Side chains at the interface of a minibinder and a guanylate kinase-like domain

The starting design was a 94-residue helical minibinder, modelled with its second and fourth helices lying against a guanylate kinase-like domain-containing protein. All structures and effects described here came from computation, and none was measured by experiment.

Target sequence: MIYVLLGATCSGKTTALETLIRQGHQTVISYTSRPKRPNEIDGVDYHFVTQDYFEWLDESGLLVAKNSFRSAFGDIWSYAINSQDIKLFEDQIVITEPSGYSDLTEKYGSNNVVGIYLMTPYDVRLARGLNRKDNSDELLRRLAADERDFEGFELEVDYTIVSVDKDQVIEDILNIMNGDIK

Starting design: MTLEEFEDLADNVEDYSKVTDEEISKVLELFLEFAKEVKRDPGNEKALEAMQKILPFLGAVAEASPNSLDAVATFELAQEVLGRVLAIIEKANQ

In silico complex, binder last:
């Protein structure tokens, strides 16, 4: 089963995934053509590849949940999941955007993909971003974009979690994965 | 949670501040299931009626626990979702 964690900026989705990985759950390491940052580890945060290699994977029909952005320097930065890393007979947890969730559902079928939306309130997400000393103008721009990108998504996704308590969020995700809530 | 289980919960509650976060989550899940039914079929009056029955319960829980971010956020989401569902119904009747 593919479990997709989704959420707006500062929703806690990355923290939730890290916690679940520490508990022994599997994730899928995405591919990116974005340059690795000094604190990132190849094969852990992403598979960092050249844009040419990314395009070769894509032309080979291996990529799903693709997304691309133009960097501030005009380069194209791409992200995707390699379909060869998907194991439908095992439980895997991934983070993606609503478009990537749609792409996974289209490729693997709704019986194999479960969307879990962490719908953290705007005020909580803003406070988290400010406490992490994020650039305030950039934070506000991302929060505004999230309002558009996630509008009405609770009506499209399989499950919505509203809790702001980290431990309750993990418990709710585990209950969904065990089939106790459906 | 079924609608009948919700009705039993709502009929037996004496102190809304004692409704657990687990119960709130199950009630919200039921509410969102009915919202999806109305989205698929805007003429589904029973699903809309269920949403309108559930919403005041979530409001009472939030009122009784104003410092519970989960209870307050749940009620705010449910209000927004009902508003979206009513707009879907109105558009379908045009």
């Amino acid at each position: 089963m593919i479990y997709v964690l989704l959420g707006a900026t500062c929703s806690g989705k990355t923290t939730a995934l890290e916690t679940l990985i520490r508990q022994g759950h599997q994730t899928v390491i995405s591919y990116t053509s974005r340059p690795k940052r000094p604190n990132e580890i190849d094969g852990v945060d992403y598979h960092f590849v050249t844009q040419d290699y990314f395009e070769w994977l894509d032309e080979s029909g291996l990529l799903v949940a693709k997304n691309s952005f133009r960097s501030a320097f005009g380069d194209i930065w791409s992200y995707a999941i390699n379909s060869q890393d998907i194991k439908l007979f095992e439980d895997q947890i991934v983070i993606t955007e609503p478009s990537g969730y749609s792409d996974l559902t289209e490729k693997y079928g709704s019986n194999n993909v479960v969307g879990i939306y962490l719908m953290t309130p705007y005020d909580v997400r803003l406070a988290r971003g400010l406490n992490r000393k994020d650039n305030s103008d950039e934070l506000l721009r991302r929060l505004a974009a999230d309002e558009r990108d996630f509008e009405g998504f609770e009506l499209e996704v399989d499950y919505t979690i509203v809790s702001v308590d980290k431990d309750q969020v993990i418990e709710d995700i585990l209950n969904i994965m065990n089939g106790d809530i459906k | 949670m079924t609608l009948e289980e919700f009705e039993d919960l709502a009929d037996n509650v004496e102190d809304y501040s004692k409704v657990t976060d687990e119960e709130i989550s199950k009630v919200l899940e039921l509410f969102l299931e009915f919202a999806k039914e109305v989205k698929r079929d805007p003429g589904n009056e029973k699903a809309l009626e269920a949403m309108q029955k559930i919403l005041p319960f979530l409001g009472a829980v939030a009122e009784a626990s104003p410092n519970s971010l989960d209870a307050v956020a749940t009620f705010e989401l449910a209000q927004e979702v009902l508003g979206r569902v009513l707009a879907i119904i109105e558009k379908a009747n045009q």

Along binder helix 2, L28 and E29 met the target strand carrying Y159 and V162, while K36 and K39 reached the stretch from L155 to D158. On helix 4, L69 and D70 sat by target V164, and L77, V81 and R84 gathered around target E154. The site thus offered exposed nonpolar side chains, accessible backbone groups and many acidic residues. The starting design served as the first running best.

1. The first variant carried L69Q, on helix 4, where leucine had rested against target V164. Computed binding stayed about the same, and the mutation was not kept. Glutamine still touched V164, which suggests that its methylene groups could supply the modest packing needed here.

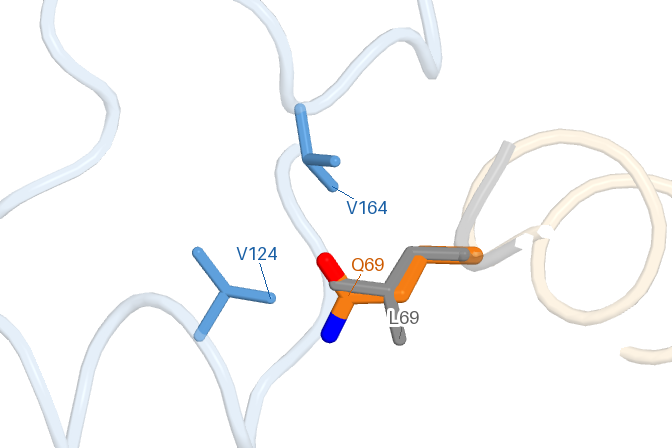
L69Q beside target V124 and V164, with the old side chain in gray, the new one in orange and target residues in blue. Here and below, any dashes link polar atoms that lie close in one sampled model; some don't hold up in repeat predictions, and the text doesn't count them.

2. In D21S/L69E/R84G, the aspartate being replaced had no lasting contact, the leucine touched target V164, and the arginine formed salt bridges with target E151 and E154 while lying against G152. The variant ranked lower than the running best. Binder S21 only grazed target Q168, E69 stayed on V164 and L32 picked up E154, but G84 held no steady contact. Losing the salt bridges and placing a flexible glycine in a helix is a plausible cause, although the three mutations were not separated.

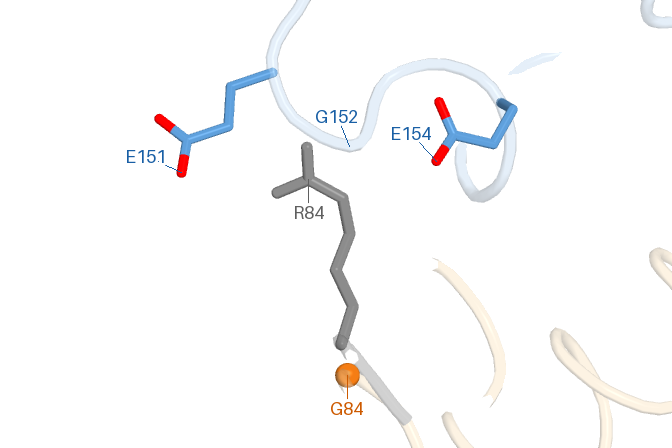
R84G with target E151, G152 and E154.

3. R84P changed that same arginine alone, the partner of target E151, G152 and E154. Computed binding went down sharply, and the binder could no longer be placed reliably. Proline has no charge to pair with glutamate and no backbone NH for helical hydrogen bonding, so it may have disturbed helix 4 as well as removing the salt bridges.

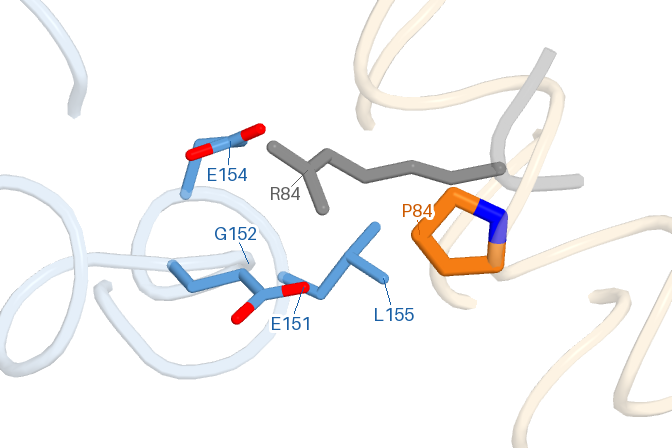
R84P with target E151, G152, E154 and L155.

4. K36N replaced a helix 2 lysine that lay along target L155 and hydrogen-bonded to the backbone of V157 and D158. This variant ranked far lower, with no trustworthy bound arrangement to inspect. Lysine combines a long nonpolar stem with an amine that can donate to backbone carbonyls, and asparagine was probably too short to do both jobs.

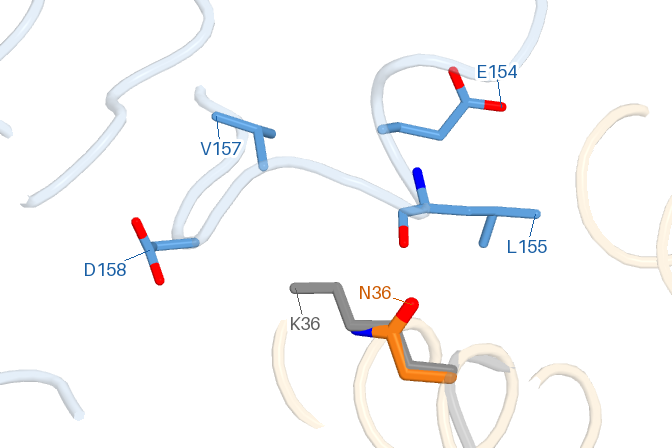
K36N, laid onto the earlier design's pose, with target E154, L155, V157 and D158.

5. E29N altered a helix 2 glutamate that had leaned on target Y159 and I181. The modelled interaction got stronger, and this variant became the running best. N29 hydrogen-bonded to the backbone of target T160, and binder D21 and L32 gained contacts with target Q168 and E154, respectively. A neutral amide likely suited the exposed strand backbone, and shedding a negative charge near an acidic surface may also have helped.

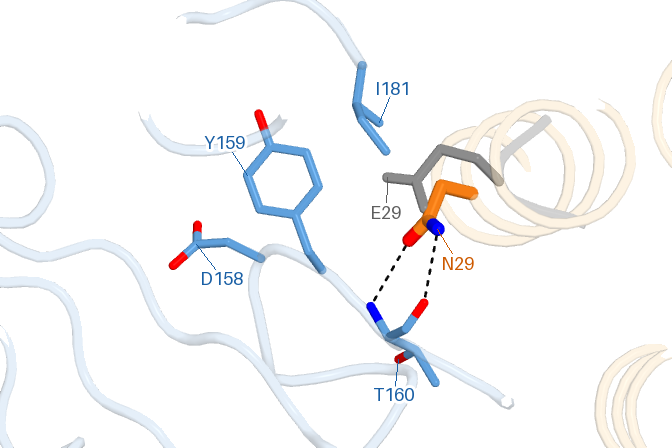
E29N with target D158, Y159, T160 and I181.

6. V81T exchanged a methyl group for a hydroxyl on helix 4, where valine had touched target E154. Computed binding went up, so the mutation was carried forward with E29N. T81 kept that packing, added a hydrogen bond to E154 and reached target L155, while binder R84 gained packing against G152 and L155. Threonine has nearly the shape of valine, so it probably gave the carboxylate a polar partner without spoiling the fit.

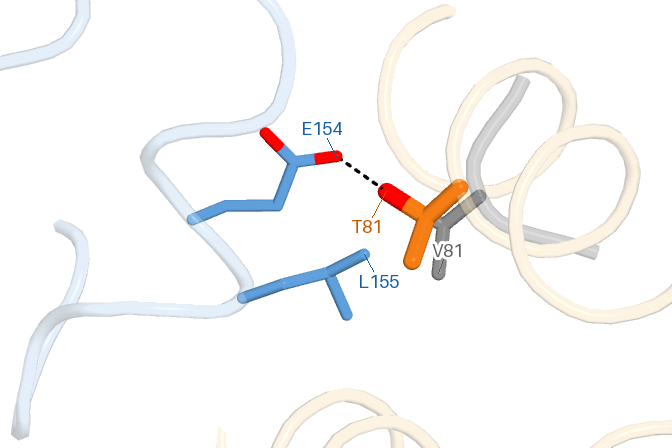
V81T with target E154 and L155.

7. S25T added a methyl group to a helix 2 serine that just brushed target D172. The ranking hardly moved, and serine was retained. T25 made only glancing contacts with target T160, S163 and D172. Binder N29 gained target Y159 as binder L28 lost V162, small shifts that may have offset each other.

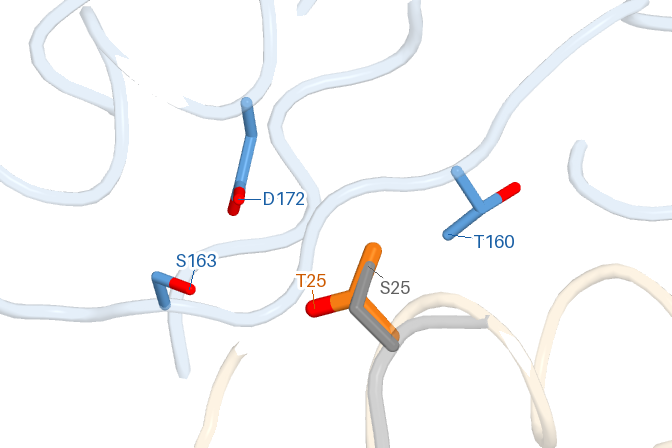
S25T with target T160, S163 and D172.

8. E22T/D70H/L77F involved both helices. Binder E22 had sat near the similarly charged target E171, D70 had hydrogen-bonded to target S163 and the V164 backbone, and L77 had touched target M119 and E154. The variant ranked higher, and all three mutations joined the running best. T22 hydrogen-bonded to target Q168 and E171, H70 traded the aspartate's hydrogen bonds for packing on V162 and V164, and F77 reached T160 in addition to M119 and E154. Elsewhere, binder S25 gained a hydrogen bond to target D172, binder L28 left V162, and target L155 met binder K39 while losing T81 and R84. Relief of charge repulsion and broader packing by the rings are both reasonable explanations, but no single mutation can be given the credit.

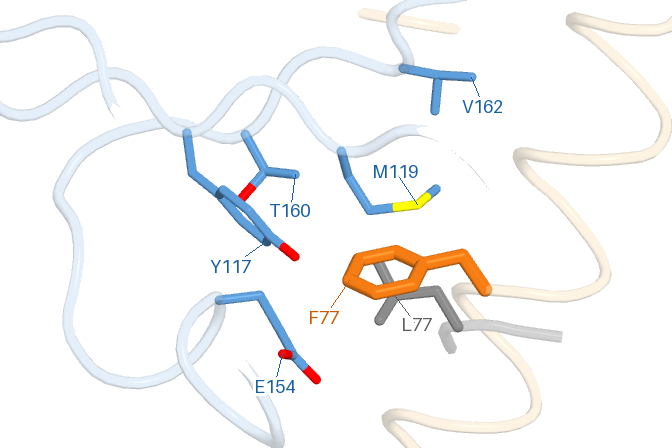
L77F with target Y117, M119, E154, T160 and V162.

9. L69F put an aromatic ring in place of the leucine on target V164. The modelled interaction was essentially unchanged, and leucine stayed. F69 touched target V124 as well as V164. Together with the glutamine result, this suggests a tolerant position where extra nonpolar contact added little.

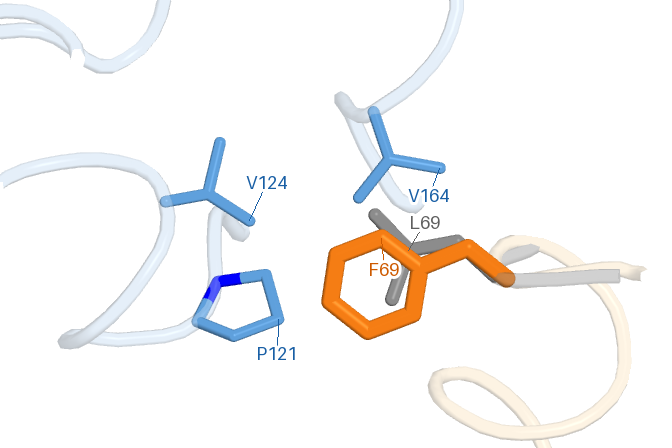
L69F with target P121, V124 and V164.

10. T22F/L32R/A35D changed three helix 2 residues: the threonine bonded to target Q168 and E171, a leucine resting on E154 and T160, and an alanine that skimmed L155. Computed binding went down steeply, and the model gave no dependable placement. Phenylalanine could not make the threonine's hydrogen bonds, arginine may have crowded a packed position, and aspartate brought negative charge toward an acidic region. Any or all of these could have been responsible.

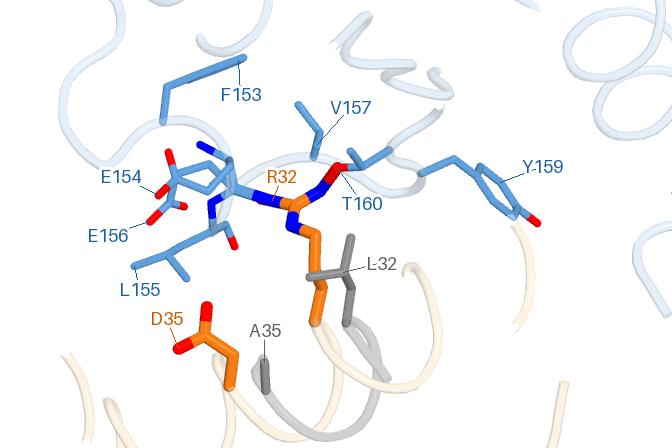
L32R and A35D with target F153 through V157, Y159 and T160.

11. T74F enlarged a helix 4 residue that had been in faint contact with target V162. The modelled interaction got weaker. F74 did settle against V162, but binder H70 lost its contacts with both V162 and V164. The new ring seems to have competed with its neighbour one helical turn away for the same patch.

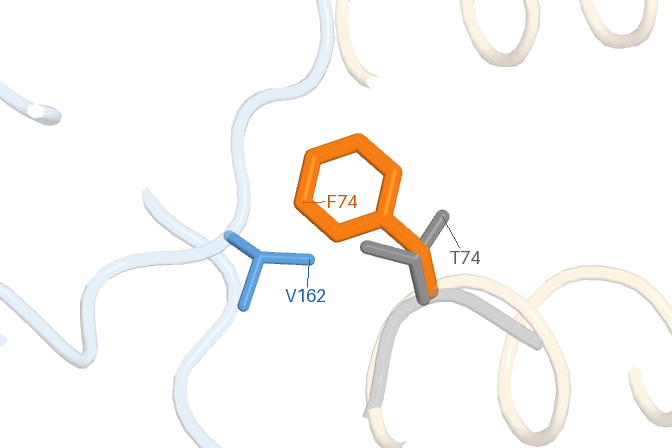
T74F with target V162.

12. D21N/N29Q/E33R returned to helix 2. Binder D21 had touched target Q168 near the negative D165, N29 had contacted Y159 and bonded to the T160 backbone, and E33 had lain against K182. The variant ranked about level with the running best and was not adopted. N21 stayed on Q168, Q29 kept the T160 hydrogen bond while packing on I181, and R33 bonded to the K182 backbone. Binder A73 also gained target P121, and H70 lost V164. Either amide at position 29 could reach the strand, though opposing effects among the mutations cannot be excluded.

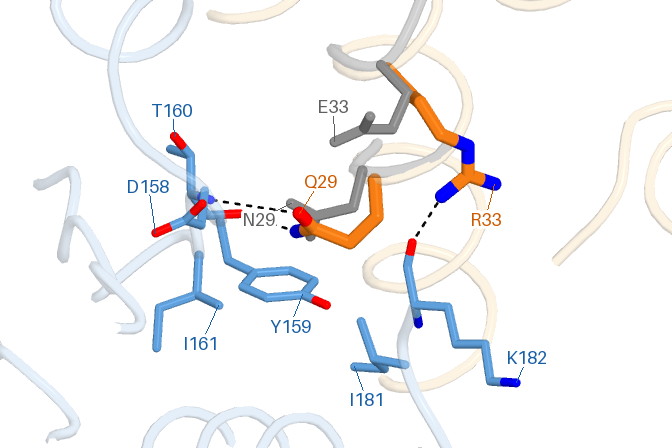
N29Q and E33R with target D158 through I161, I181 and K182.

13. D21N was then made alone, neutralizing the aspartate that touched target Q168 and lay close to D165. Computed binding held roughly steady, so aspartate remained. N21 preserved the Q168 contact, while binder H70 lost target V162 and V164. The repulsion may have been minor, and the local contacts do not explain the change at H70.

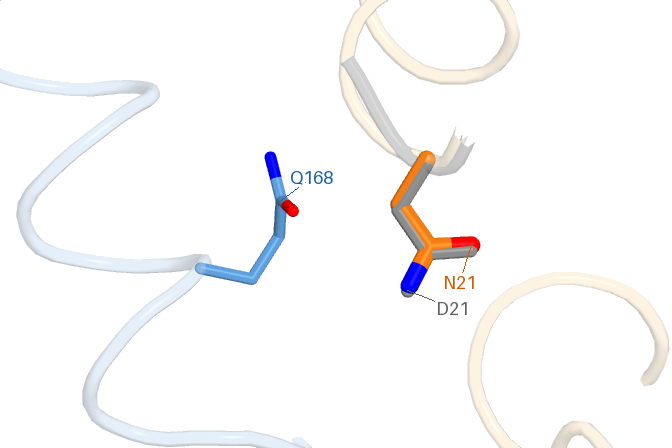
D21N with target Q168.

14. K39Y replaced the helix 2 lysine that touched target L155 and formed a salt bridge with E156. There was no appreciable change in rank, and lysine was kept. Tyrosine lay against both L155 and E156, so its packing may have made up for the salt bridge, or that bridge may have contributed little.

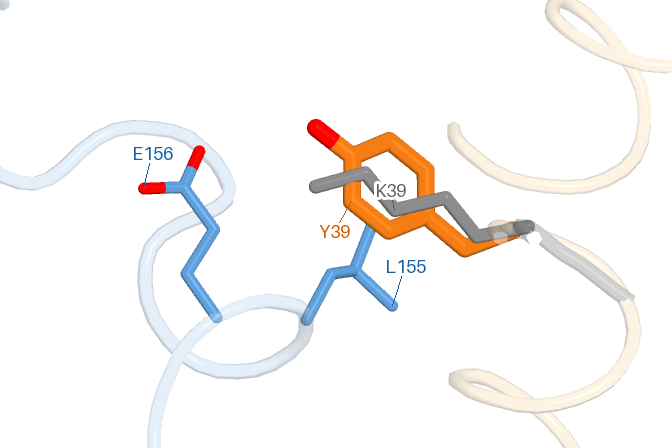
K39Y with target L155 and E156.

15. L32M substituted an unbranched side chain for the helix 2 leucine on target E154 and T160. The modelled interaction was about as strong as before, leaving the running best in place. M32 touched E154 but not T160, and binder A73 gained target P121. A nonpolar residue of similar size apparently served about equally well.

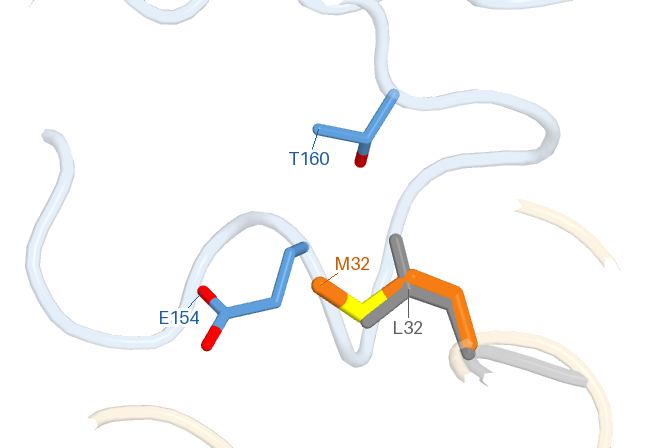
L32M with target E154 and T160.

The best design overall was variant 8, which carried E22T/E29N/D70H/L77F/V81T. It ranked far higher than the starting design, and its interface was predicted with confidence.

Final design: MTLEEFEDLADNVEDYSKVTDTEISKVLNLFLEFAKEVKRDPGNEKALEAMQKILPFLGAVAEASPNSLHAVATFEFAQETLGRVLAIIEKANQ

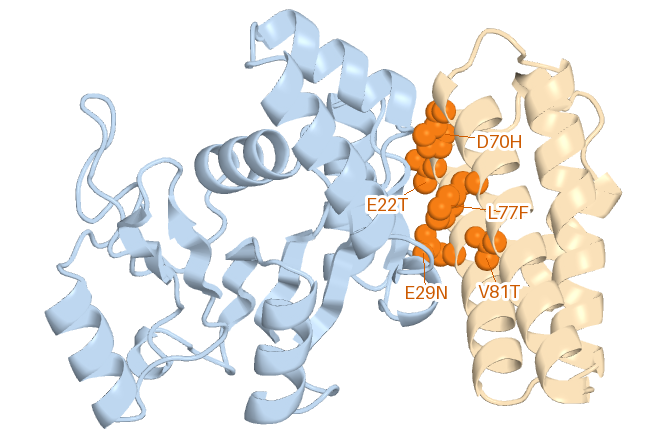
The whole final complex, with the target in pale blue, the binder in pale orange and side chains that differ from the start as orange spheres.

For this target, the predictions favor a binder that offers hydrogen-bond donors to acidic side chains and exposed backbone. Two long basic residues appear to carry the interface: binder K36, reaching the backbone of target V157 and D158, and binder R84, pairing with target E154. The gains in computed binding traceable to single mutations came from a neutral amide at binder position 29, facing the T160 backbone, and a small hydroxyl side chain at 81, facing E154. The predictions also favor, as a group, threonine at 22 near target Q168 and E171, histidine at 70 over V162 and V164, and phenylalanine at 77 against M119 and T160.

Binder positions 21, 25, 39 and 69 tolerated the single substitutions tried, and 32 accepted either leucine or methionine. The predictions argue against shortening K36 to asparagine, putting proline or possibly glycine at 84, and placing a bulky ring at 74 beside H70. They also disfavor combining an aromatic residue at 22 with new charges at 32 and 35.